Scientist: The target is the chorismate mutase domain-containing protein from Holdemania, and residues are numbered straight along each chain as shown.
Target: MQDSLQQAREMINEIDAQMAELFEKRMSAVRQVLAYKRKHQLPILDASREQIVIEKGCALIQDPELKPYYEELLIKQMELSRRYQQVLLETK
Starting antibody Fv (VH and VL): VH: QVQLQQSGPELVKPGASVKISCKASGYDFEKYFISWVKQRPGEGPEWIGRIYIGSGIISSTGKFKDKATLTADKSSNTAYIHLSSLTSEDSAVYFCARTTSAPFDVYWGQGTTLTVSS VL: DIQMTQSPASLSASVGEAVTITCRLSENVGRVLAWYQQKQGKSPQLLVYRASTLAEGVPSRFSGSGSGTQFSLKINSLQPEDFGTYYCQHYVSAPYTFGGGTKLEIK

The predicted pose of the binder on its target:
């Protein structure tokens, strides 16, 4: 009989695979955003957009106990997206 | 030892701008938020916003969007709040705080009194 | 914005008495709520976070309870140093609003 810990870990593994796929899609969209910004000579950082992303993302979380954790995840994702864009600019 | 040292009291005229500083020491400045709070005499604290020092990402109350600008200088371990187009409604004590939210923690600066007077 | 209502707005009590202060919110915040004590002329000081966890160094006569939309801070056996103003704050999502305060005066 499989114990509850093993069942939870199996669920996390399945979710992690989906999260990886979505991360790649998200970063593909980030590359498209960068291409647009380069073509139109726009800056990478858009502070008002970042605040909107945080507000919208946290609103999707139903459990209030998880919202502070998800906010920090969103902050890290935006940081990595900016870093990735900067690396792509340097390699042209 | 965690310390947040704010700049001294300010007396300014309506329509001017002011920049209040919050110098951090005793911890890794880039790993935490700096939050800003306004408190008028006899009133409760009012949350203005916060900046994550590591990335510069800001969250703020809509009321303060055109009033307050949050910045930081990593090389001097100092966060700033810039208040513009001052009116008497901006007269208050302004606090900075080092904060985290997951899990929650807070360390306060000593406060900076701003007086806007004609 | 989450509306936060503290009650009572003020109260007086004698040393040795117990008091209870409440905070009611317009939205469910789970247990994502903090309590502060503020002495006149000083910055706020954290007493409780996550509804019921005492901050480091806070005496055990303080206790927090509640979840969702209603929270309480209880002070057992009041001491002279407990007078001041008490605030609740949620930290669910920006803006992280505060309650209007409860002023505690010692008789």
């Amino acid at each position: 009989m499989q114990d509850s810990l093993q069942q939870a870990r199996e669920m996390i593994n399945e979710i992690d695979a989906q999260m990886a796929e979505l991360f790649e899609k998200r970063m593909s969209a980030v590359r498209q955003v960068l291409a647009y910004k380069r073509k139109h000579q726009l800056p990478i950082l858009d502070a008002s957009r970042e605040q909107i992303v945080i507000e919208k993302g946290c609103a999707l979380i139903q459990d209030p106990e998880l919202k502070p954790y998800y906010e920090e995840l969103l902050i890290k994702q935006m940081e990595l997206s900016r870093r990735y864009q900067q690396v792509l600019l340097e390699t042209k | 030892q965690v310390q947040l040292q704010q700049s001294g009291p300010e007396l300014v005229k309506p329509g001017a701008s002011v920049k209040i500083s919050c110098k951090a020491s005793g911890y890794d400045f880039e790993k935490y938020f700096i939050s800003w709070v306004k408190q008028r005499p006899g009133e409760g604290p009012e949350w203005i916003g916060r900046i994550y020092i590591g990335s510069g990402i800001i969250s703020s109350t809509g009321k303060f969007k055109d009033k307050a600008t949050l910045t930081a200088d990593k090389s001097s371990n100092t966060a700033y709040i810039h208040l513009s187009s001052l009116t008497s409604e901006d007269s208050a004590v302004y606090f900075c705080a080092r904060t985290t939210s997951a899990p929650f923690d807070v360390y306060w600066g000593q406060g900076t009194t701003l007086t806007v007077s004609s | 914005d989450i509306q936060m209502t503290q009650s009572p707005a003020s109260l007086s009590a004698s040393v040795g008495e117990a008091v209870t202060i409440t905070c009611r919110l317009s939205e469910n915040v789970g247990r994502v709520l903090a309590w502060y004590q503020q002495k006149q002329g000083k910055s706020p000081q954290l007493l409780v976070y996550r509804a019921s966890t005492l901050a480091e160094g806070v005496p055990s006569r303080f206790s927090g309870s509640g979840s969702g939309t209603q929270f309480s801070l209880k002070i057992n056996s009041l001491q002279p140093e407990d007078f001041g103003t008490y605030y609740c704050q949620h930290y669910v999502s920006a803006p992280y609003t505060f309650g209007g305060g409860t002023k505690l005066e010692i008789k």
The structures are computed models, and whether each change helps or hurts binding is likewise a computer prediction that no experiment has checked.

Scientist: The first trial pairs VH F33L in CDR-H1 with VH S101K in CDR-H3. Is that variant predicted to be a stronger binder than the parent sequence?

Colleague: No, much weaker by prediction, so the parent sequence stays as it is. In the parent, VH F33 lies against the target's I75, and VH S101 lightly touches the target's P68, E71 and E72. The variant's model settles on no reliable placement, so there are no new contacts to read. Lysine near two glutamates sounds sensible on charge alone, so the contacts don't explain the result, and the pair can't tell us which change does the harm.

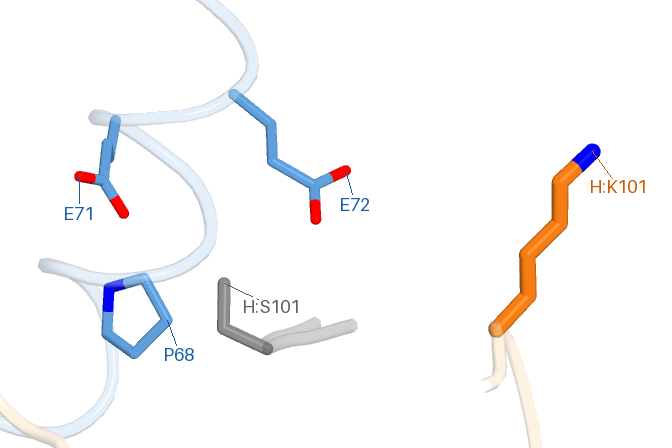
Close-up of VH S101K laid onto the earlier design's pose, with the old side chain in gray, the new one in orange and the target's P68, E71 and E72 in blue. The close-ups each come from a single predicted structure, whose polar contacts are dashed; the description keeps to bonds found in a majority of the models.

Scientist: Next come two neighbors in CDR-H2, VH G54E and VH S55A. How does the pair look for binding?

Colleague: Promising: predicted binding improves, and both changes carry into the parent sequence. VH G54 has no steady contact with the target, while E54 forms a salt bridge with the target's R82. At VH 55, the serine's backbone hydrogen bond to R82 goes, and alanine only brushes L45, A47, E50 and R82. Elsewhere, VL R31 gains a salt bridge with the target's E65, while VL Y96 loses its hydrogen bond to E71. A likely reason for the gain is the new negative charge meeting a positive one, though S55A came along with it.

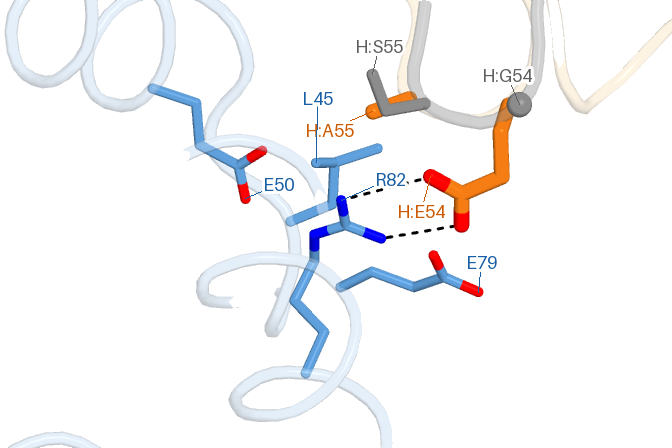
Close-up of VH G54E and VH S55A, with the old binder laid onto the new pose and the target's L45, E50, E79 and R82 shown.

Scientist: Now VH S101N in CDR-H3 together with VL V32R in CDR-L1. Does this strengthen how the antibody holds onto the target?

Colleague: No, predicted binding gets much weaker, and neither change is kept. Before the change, VH S101 sits against the target's P68, and VL V32 against E65. The variant has no dependable modelled pose, so what replaces those contacts is unknown. Arginine beside a glutamate would seem a fair match, so the contacts leave this one unexplained.

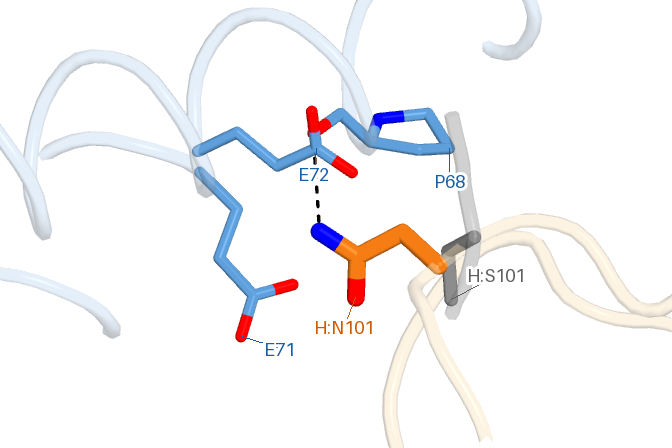
Close-up of VH S101N with the target's P68, E71 and E72.

Scientist: Back to CDR-H2, with VH I58P and VH S59I. How's binding affected?

Colleague: Negatively, by a clear margin in the prediction, so the parent sequence is unchanged. Both positions only graze the target's Q51, before and after. The visible shift is next door: VH I57 leaves Q51 and I54 and moves onto L45, while VH E54 now also lies against E79. Perhaps the pair does its damage indirectly, by disturbing I57, but which of the two is responsible stays open.

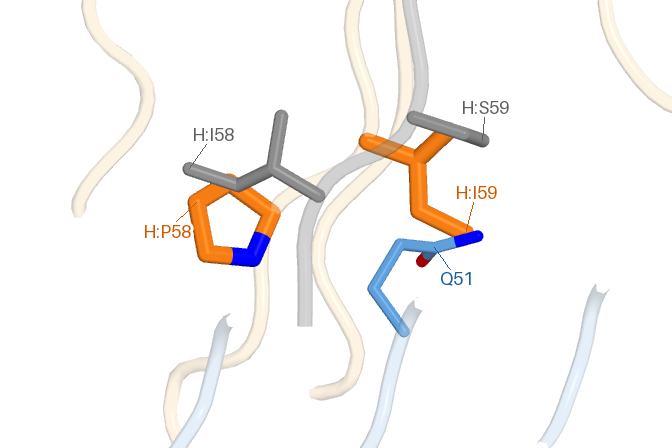
Close-up of VH I58P and VH S59I with the target's Q51.

Scientist: This trial joins VH T100G in CDR-H3 and VL Y96W in CDR-L3. Is the variant a stronger binder than the parent sequence?

Colleague: No, the prediction makes it far weaker, and the parent sequence stands. VH T100 has no steady partner on the target, and VL Y96 makes only a faint contact with E71. With the changes in place, the model can't position the antibody reliably. Such slight contacts don't account for so large a drop.

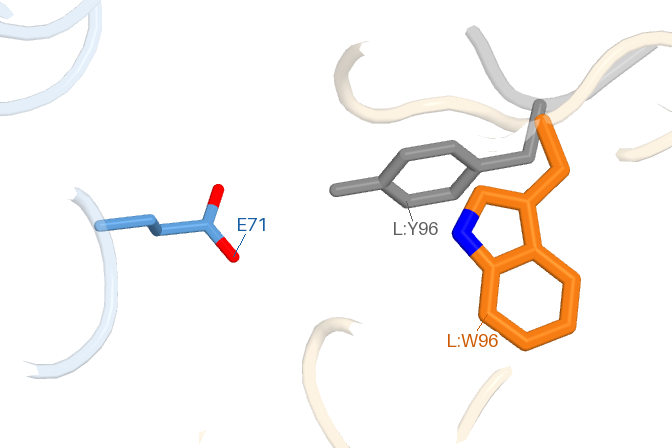
Close-up of VL Y96W with the target's E71.

Scientist: How does VH S101T, combined with VL Y91T in CDR-L3, look for binding?

Colleague: Poor: predicted binding deteriorates sharply, and both changes are dropped. VH S101 rests on the target's P68, and VL Y91 just reaches the same proline. Again no trustworthy pose emerges for the variant. Threonine at VL 91 gives up an aromatic ring near P68, which may matter, but the extra bulk at VH 101 could be to blame instead.

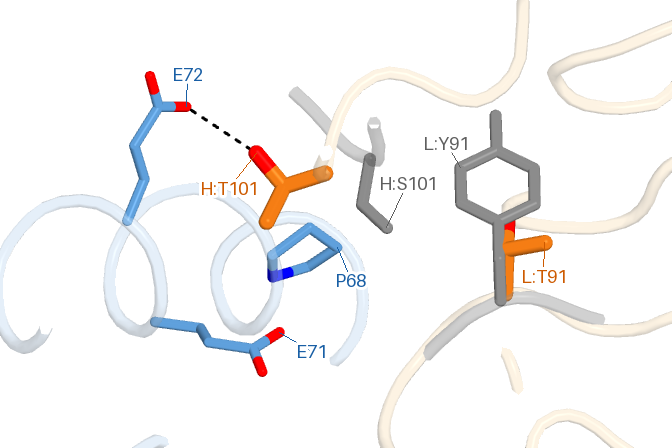
Close-up of VH S101T and VL Y91T with the target's P68, E71 and E72.

Scientist: Two more in CDR-H2: VH R50K and VH I57L. Do they strengthen the hold on the target?

Colleague: Yes, the prediction is for stronger binding, and both join the parent sequence. VH R50 has a salt bridge with the target's E71, and K50 keeps it. VH I57 lies against E50, Q51 and I54, whereas L57 settles on A47. Away from the changes, VH K31 gains a salt bridge with the target's E79, and VL R31 loses its own with E65. The safest inference is that position 50 tolerates the swap because the positive charge facing E71 is preserved. The gain itself can't be assigned to either change.

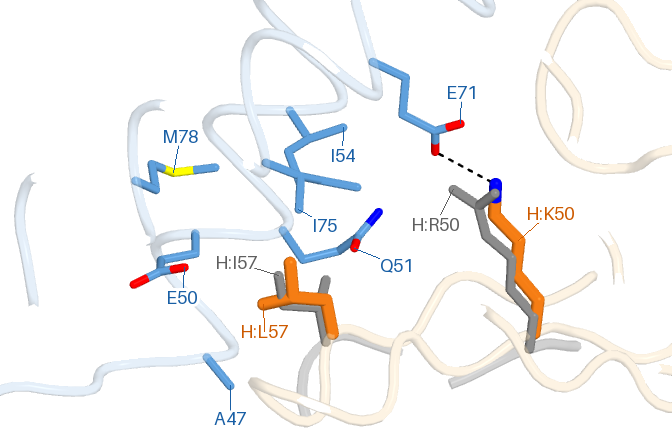
Close-up of VH R50K and VH I57L with the target's A47, E50, Q51, I54, E71, I75 and M78.

Scientist: How's binding affected by VH K50H with VH E54K?

Colleague: Negatively, and heavily, according to the prediction; the parent sequence keeps K50 and E54. In the parent, K50 bridges to the target's E71. E54 bridges to R82, though it also sits near E79, which carries the same charge. The variant yields no reliable pose. Lysine at 54 would bring a positive charge toward R82, a probable source of repulsion, but K50H changes at the same time.

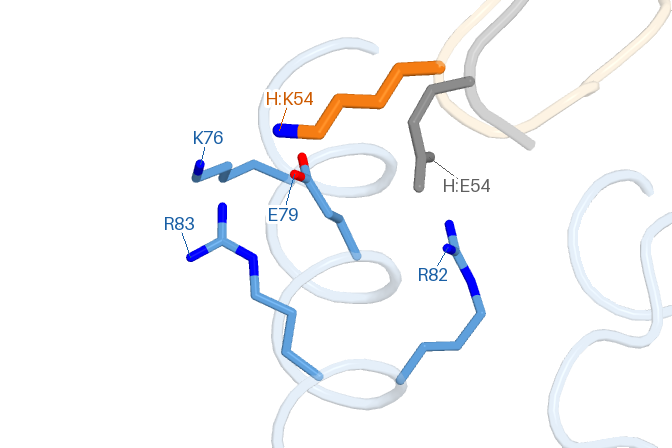
Close-up of VH E54K laid onto the earlier design's pose, with the target's K76, E79, R82 and R83.

Scientist: Here VH F33N in CDR-H1 is paired with VH S101T in CDR-H3. Is this variant a stronger binder than the parent sequence?

Colleague: No, weaker by prediction, and neither change is retained. F33 covers the target's I75, while N33 has no lasting contact. T101 only skims P68 and E72, where S101 had settled on P68. There are gains, with VH Y52 hydrogen bonding to the target's E71 and L57 reaching I75. But VH K31 loses its salt bridge with E79, and E54 loses the one with R82. Polar asparagine is probably a poor substitute for a greasy ring against isoleucine, though S101T clouds the picture.

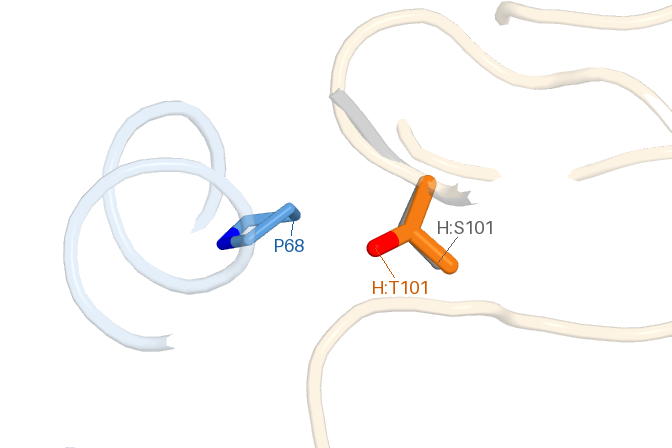
Close-up of VH S101T with the target's P68.

Scientist: How does VH A102W in CDR-H3, with VL G30K in CDR-L1, look for binding?

Colleague: Poor; predicted binding deteriorates, and the parent sequence holds. The contacts suggest otherwise. W102 still lies on the target's P68 and Y69 and hydrogen bonds to E72, as A102 did through its backbone. VL K30, replacing a glycine that barely met P64 and E65, forms a salt bridge with D63. One loss is the backbone hydrogen bond from VL R31 to E65. On balance, the contacts don't explain the decline.

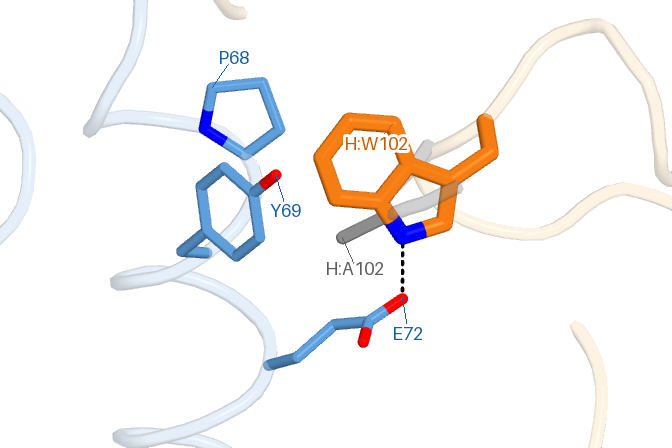
Close-up of VH A102W, with the old binder laid onto the new pose and the target's P68, Y69 and E72 shown.

Scientist: Then VH S101Q with VL Y91S. Does the pair strengthen the antibody's grip?

Colleague: No, binding is predicted to get weaker, so the parent sequence remains. Q101 still rests on the target's P68, as S101 did, and S91 still touches that proline only lightly, like Y91. What goes missing is the contact between VH A102 and P68. Serine lacks tyrosine's aromatic ring, which may cost something here, but Q101 is an equally open suspect.

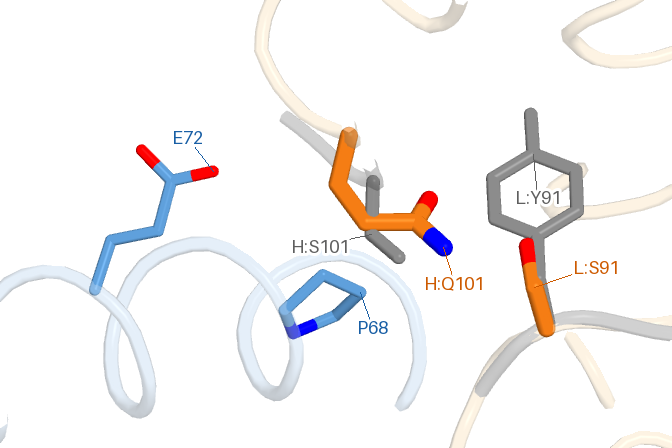
Close-up of VH S101Q and VL Y91S with the target's P68 and E72.

Scientist: How's binding affected by VH K50N together with VH A102K?

Colleague: Negatively, with a large predicted loss, and both are discarded. K50's salt bridge with the target's E71 disappears, and N50 finds no steady partner. A102's packing on P68 and Y69 goes too, as does its backbone hydrogen bond to E72; K102 holds nothing in their place. A new hydrogen bond from VH S101 to E72 doesn't make up for it. Asparagine carries no charge to answer E71, which likely contributes, but the two losses can't be separated.

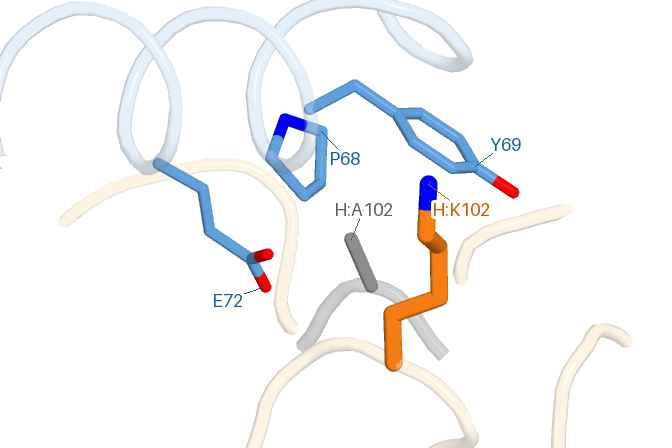
Close-up of VH A102K with the target's P68, Y69 and E72.

Scientist: This one combines VH Y52F in CDR-H2 and VH T100K in CDR-H3. Is it a stronger binder than the parent sequence?

Colleague: Yes, stronger by prediction, and both changes enter the parent sequence. F52 stays against the target's I75, just as Y52 did. K100 lightly touches E72, where T100 had no steady contact. VH K31 gives up its salt bridge with E79, so the gain doesn't depend on that bridge. Dropping tyrosine's hydroxyl may suit the greasy I75, but K100 could equally be the helpful half.

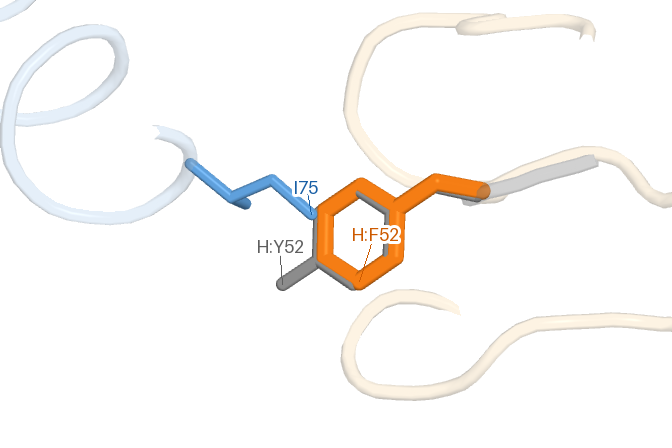
Close-up of VH Y52F with the target's I75.

Scientist: How does VH S59G with VH S101A look for binding?

Colleague: Poor: the predicted loss is large, and the parent sequence is kept. S59 grazes the target's Q51 and E55, and G59 has no steady contact. A101 still lies on P68 and even gains a backbone hydrogen bond to E72. Nothing in those contacts accounts for a drop of this size.

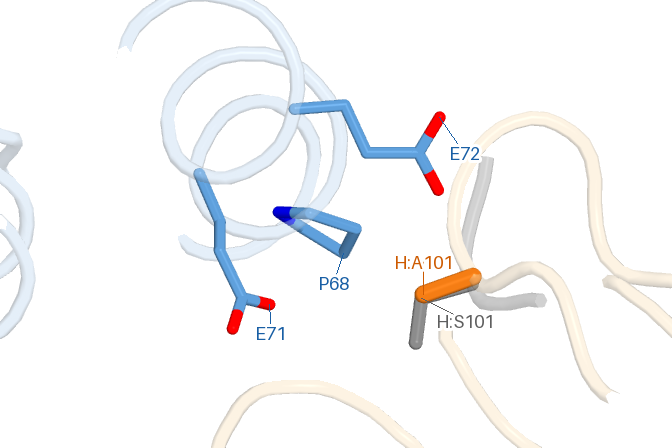
Close-up of VH S101A with the target's P68, E71 and E72.

Scientist: Does VH E54G, alongside VH A102P, strengthen the hold on the target?

Colleague: No, predicted binding weakens, and E54 and A102 both stay. G54 loses the salt bridge with the target's R82. P102 keeps the packing on P68, Y69 and E72 but not the backbone hydrogen bond to E72. Losing the negative charge opposite R82 is a reasonable explanation, though A102P may share the blame.

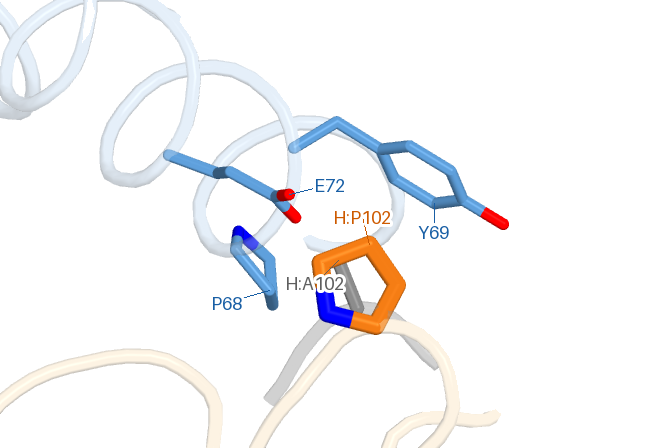
Close-up of VH A102P with the target's P68, Y69 and E72.

Scientist: And how's binding affected by VH L57Y with VL Y96V?

Colleague: Negatively, by a clear predicted margin, so neither is adopted. L57 sits on the target's A47. Y57 trades that for Q51, I54 and I75, plus a hydrogen bond to E71. V96 loses Y96's faint touch on E71. Tyrosine makes more contacts than leucine did, so the contacts don't explain the result.

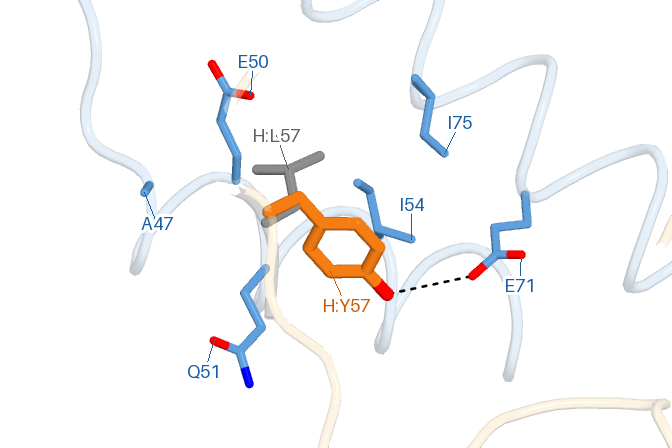
Close-up of VH L57Y with the target's A47, E50, Q51, I54, E71 and I75.

Scientist: Which design comes out on top, then?

Colleague: The parent sequence as it stood after Y52F and T100K. It differs from the start by six VH changes: R50K, Y52F, G54E, S55A, I57L and T100K. Its predicted binding is far better than the starting antibody's, and the model of its interface is moderately confident.
Final antibody Fv (VH and VL): VH: QVQLQQSGPELVKPGASVKISCKASGYDFEKYFISWVKQRPGEGPEWIGKIFIEAGLISSTGKFKDKATLTADKSSNTAYIHLSSLTSEDSAVYFCARTKSAPFDVYWGQGTTLTVSS VL: DIQMTQSPASLSASVGEAVTITCRLSENVGRVLAWYQQKQGKSPQLLVYRASTLAEGVPSRFSGSGSGTQFSLKINSLQPEDFGTYYCQHYVSAPYTFGGGTKLEIK

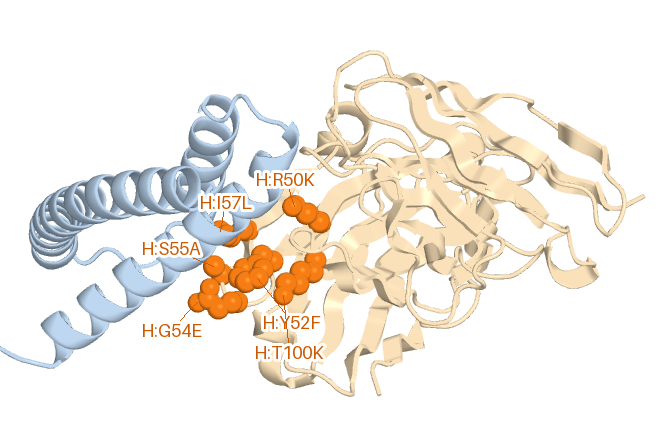
The whole final complex, with the target in pale blue, the binder in pale orange and the side chains that differ from the start as orange spheres.

Scientist: What does this target want from a binder?

Colleague: In CDR-H2, the predictions favor a positive side chain at VH 50 facing the target's E71: arginine and lysine both serve, while histidine and asparagine appear only in losing pairs. They favor a negative one at VH 54 facing R82, where lysine and glycine lose. Around I75, they favor aromatic rings at VH 33 and 52. Leucine at VH 57, against A47, belongs to the best design, and tyrosine there doesn't help.

Scientist: And CDR-H3 and the light chain?

Colleague: Keep VH S101 and A102, which lie along P68, Y69 and E72. Lysine, asparagine, threonine, glutamine and alanine all lose at 101, as do tryptophan, lysine and proline at 102. In VL, R31, V32 and R50 meet E65, and V92 lies on P64 and K67. Only V32 of these was varied, and arginine there lost. VL Y91 and Y96 also look best left alone.

Scientist: How firm is all that?

Colleague: Every trial changed two positions at once, so these are leanings, not isolated effects. The clearest thing to avoid is a charge mismatch: losing the positive charge opposite E71, or the negative one opposite R82. More contacts alone are no guide, since several losing variants gained some.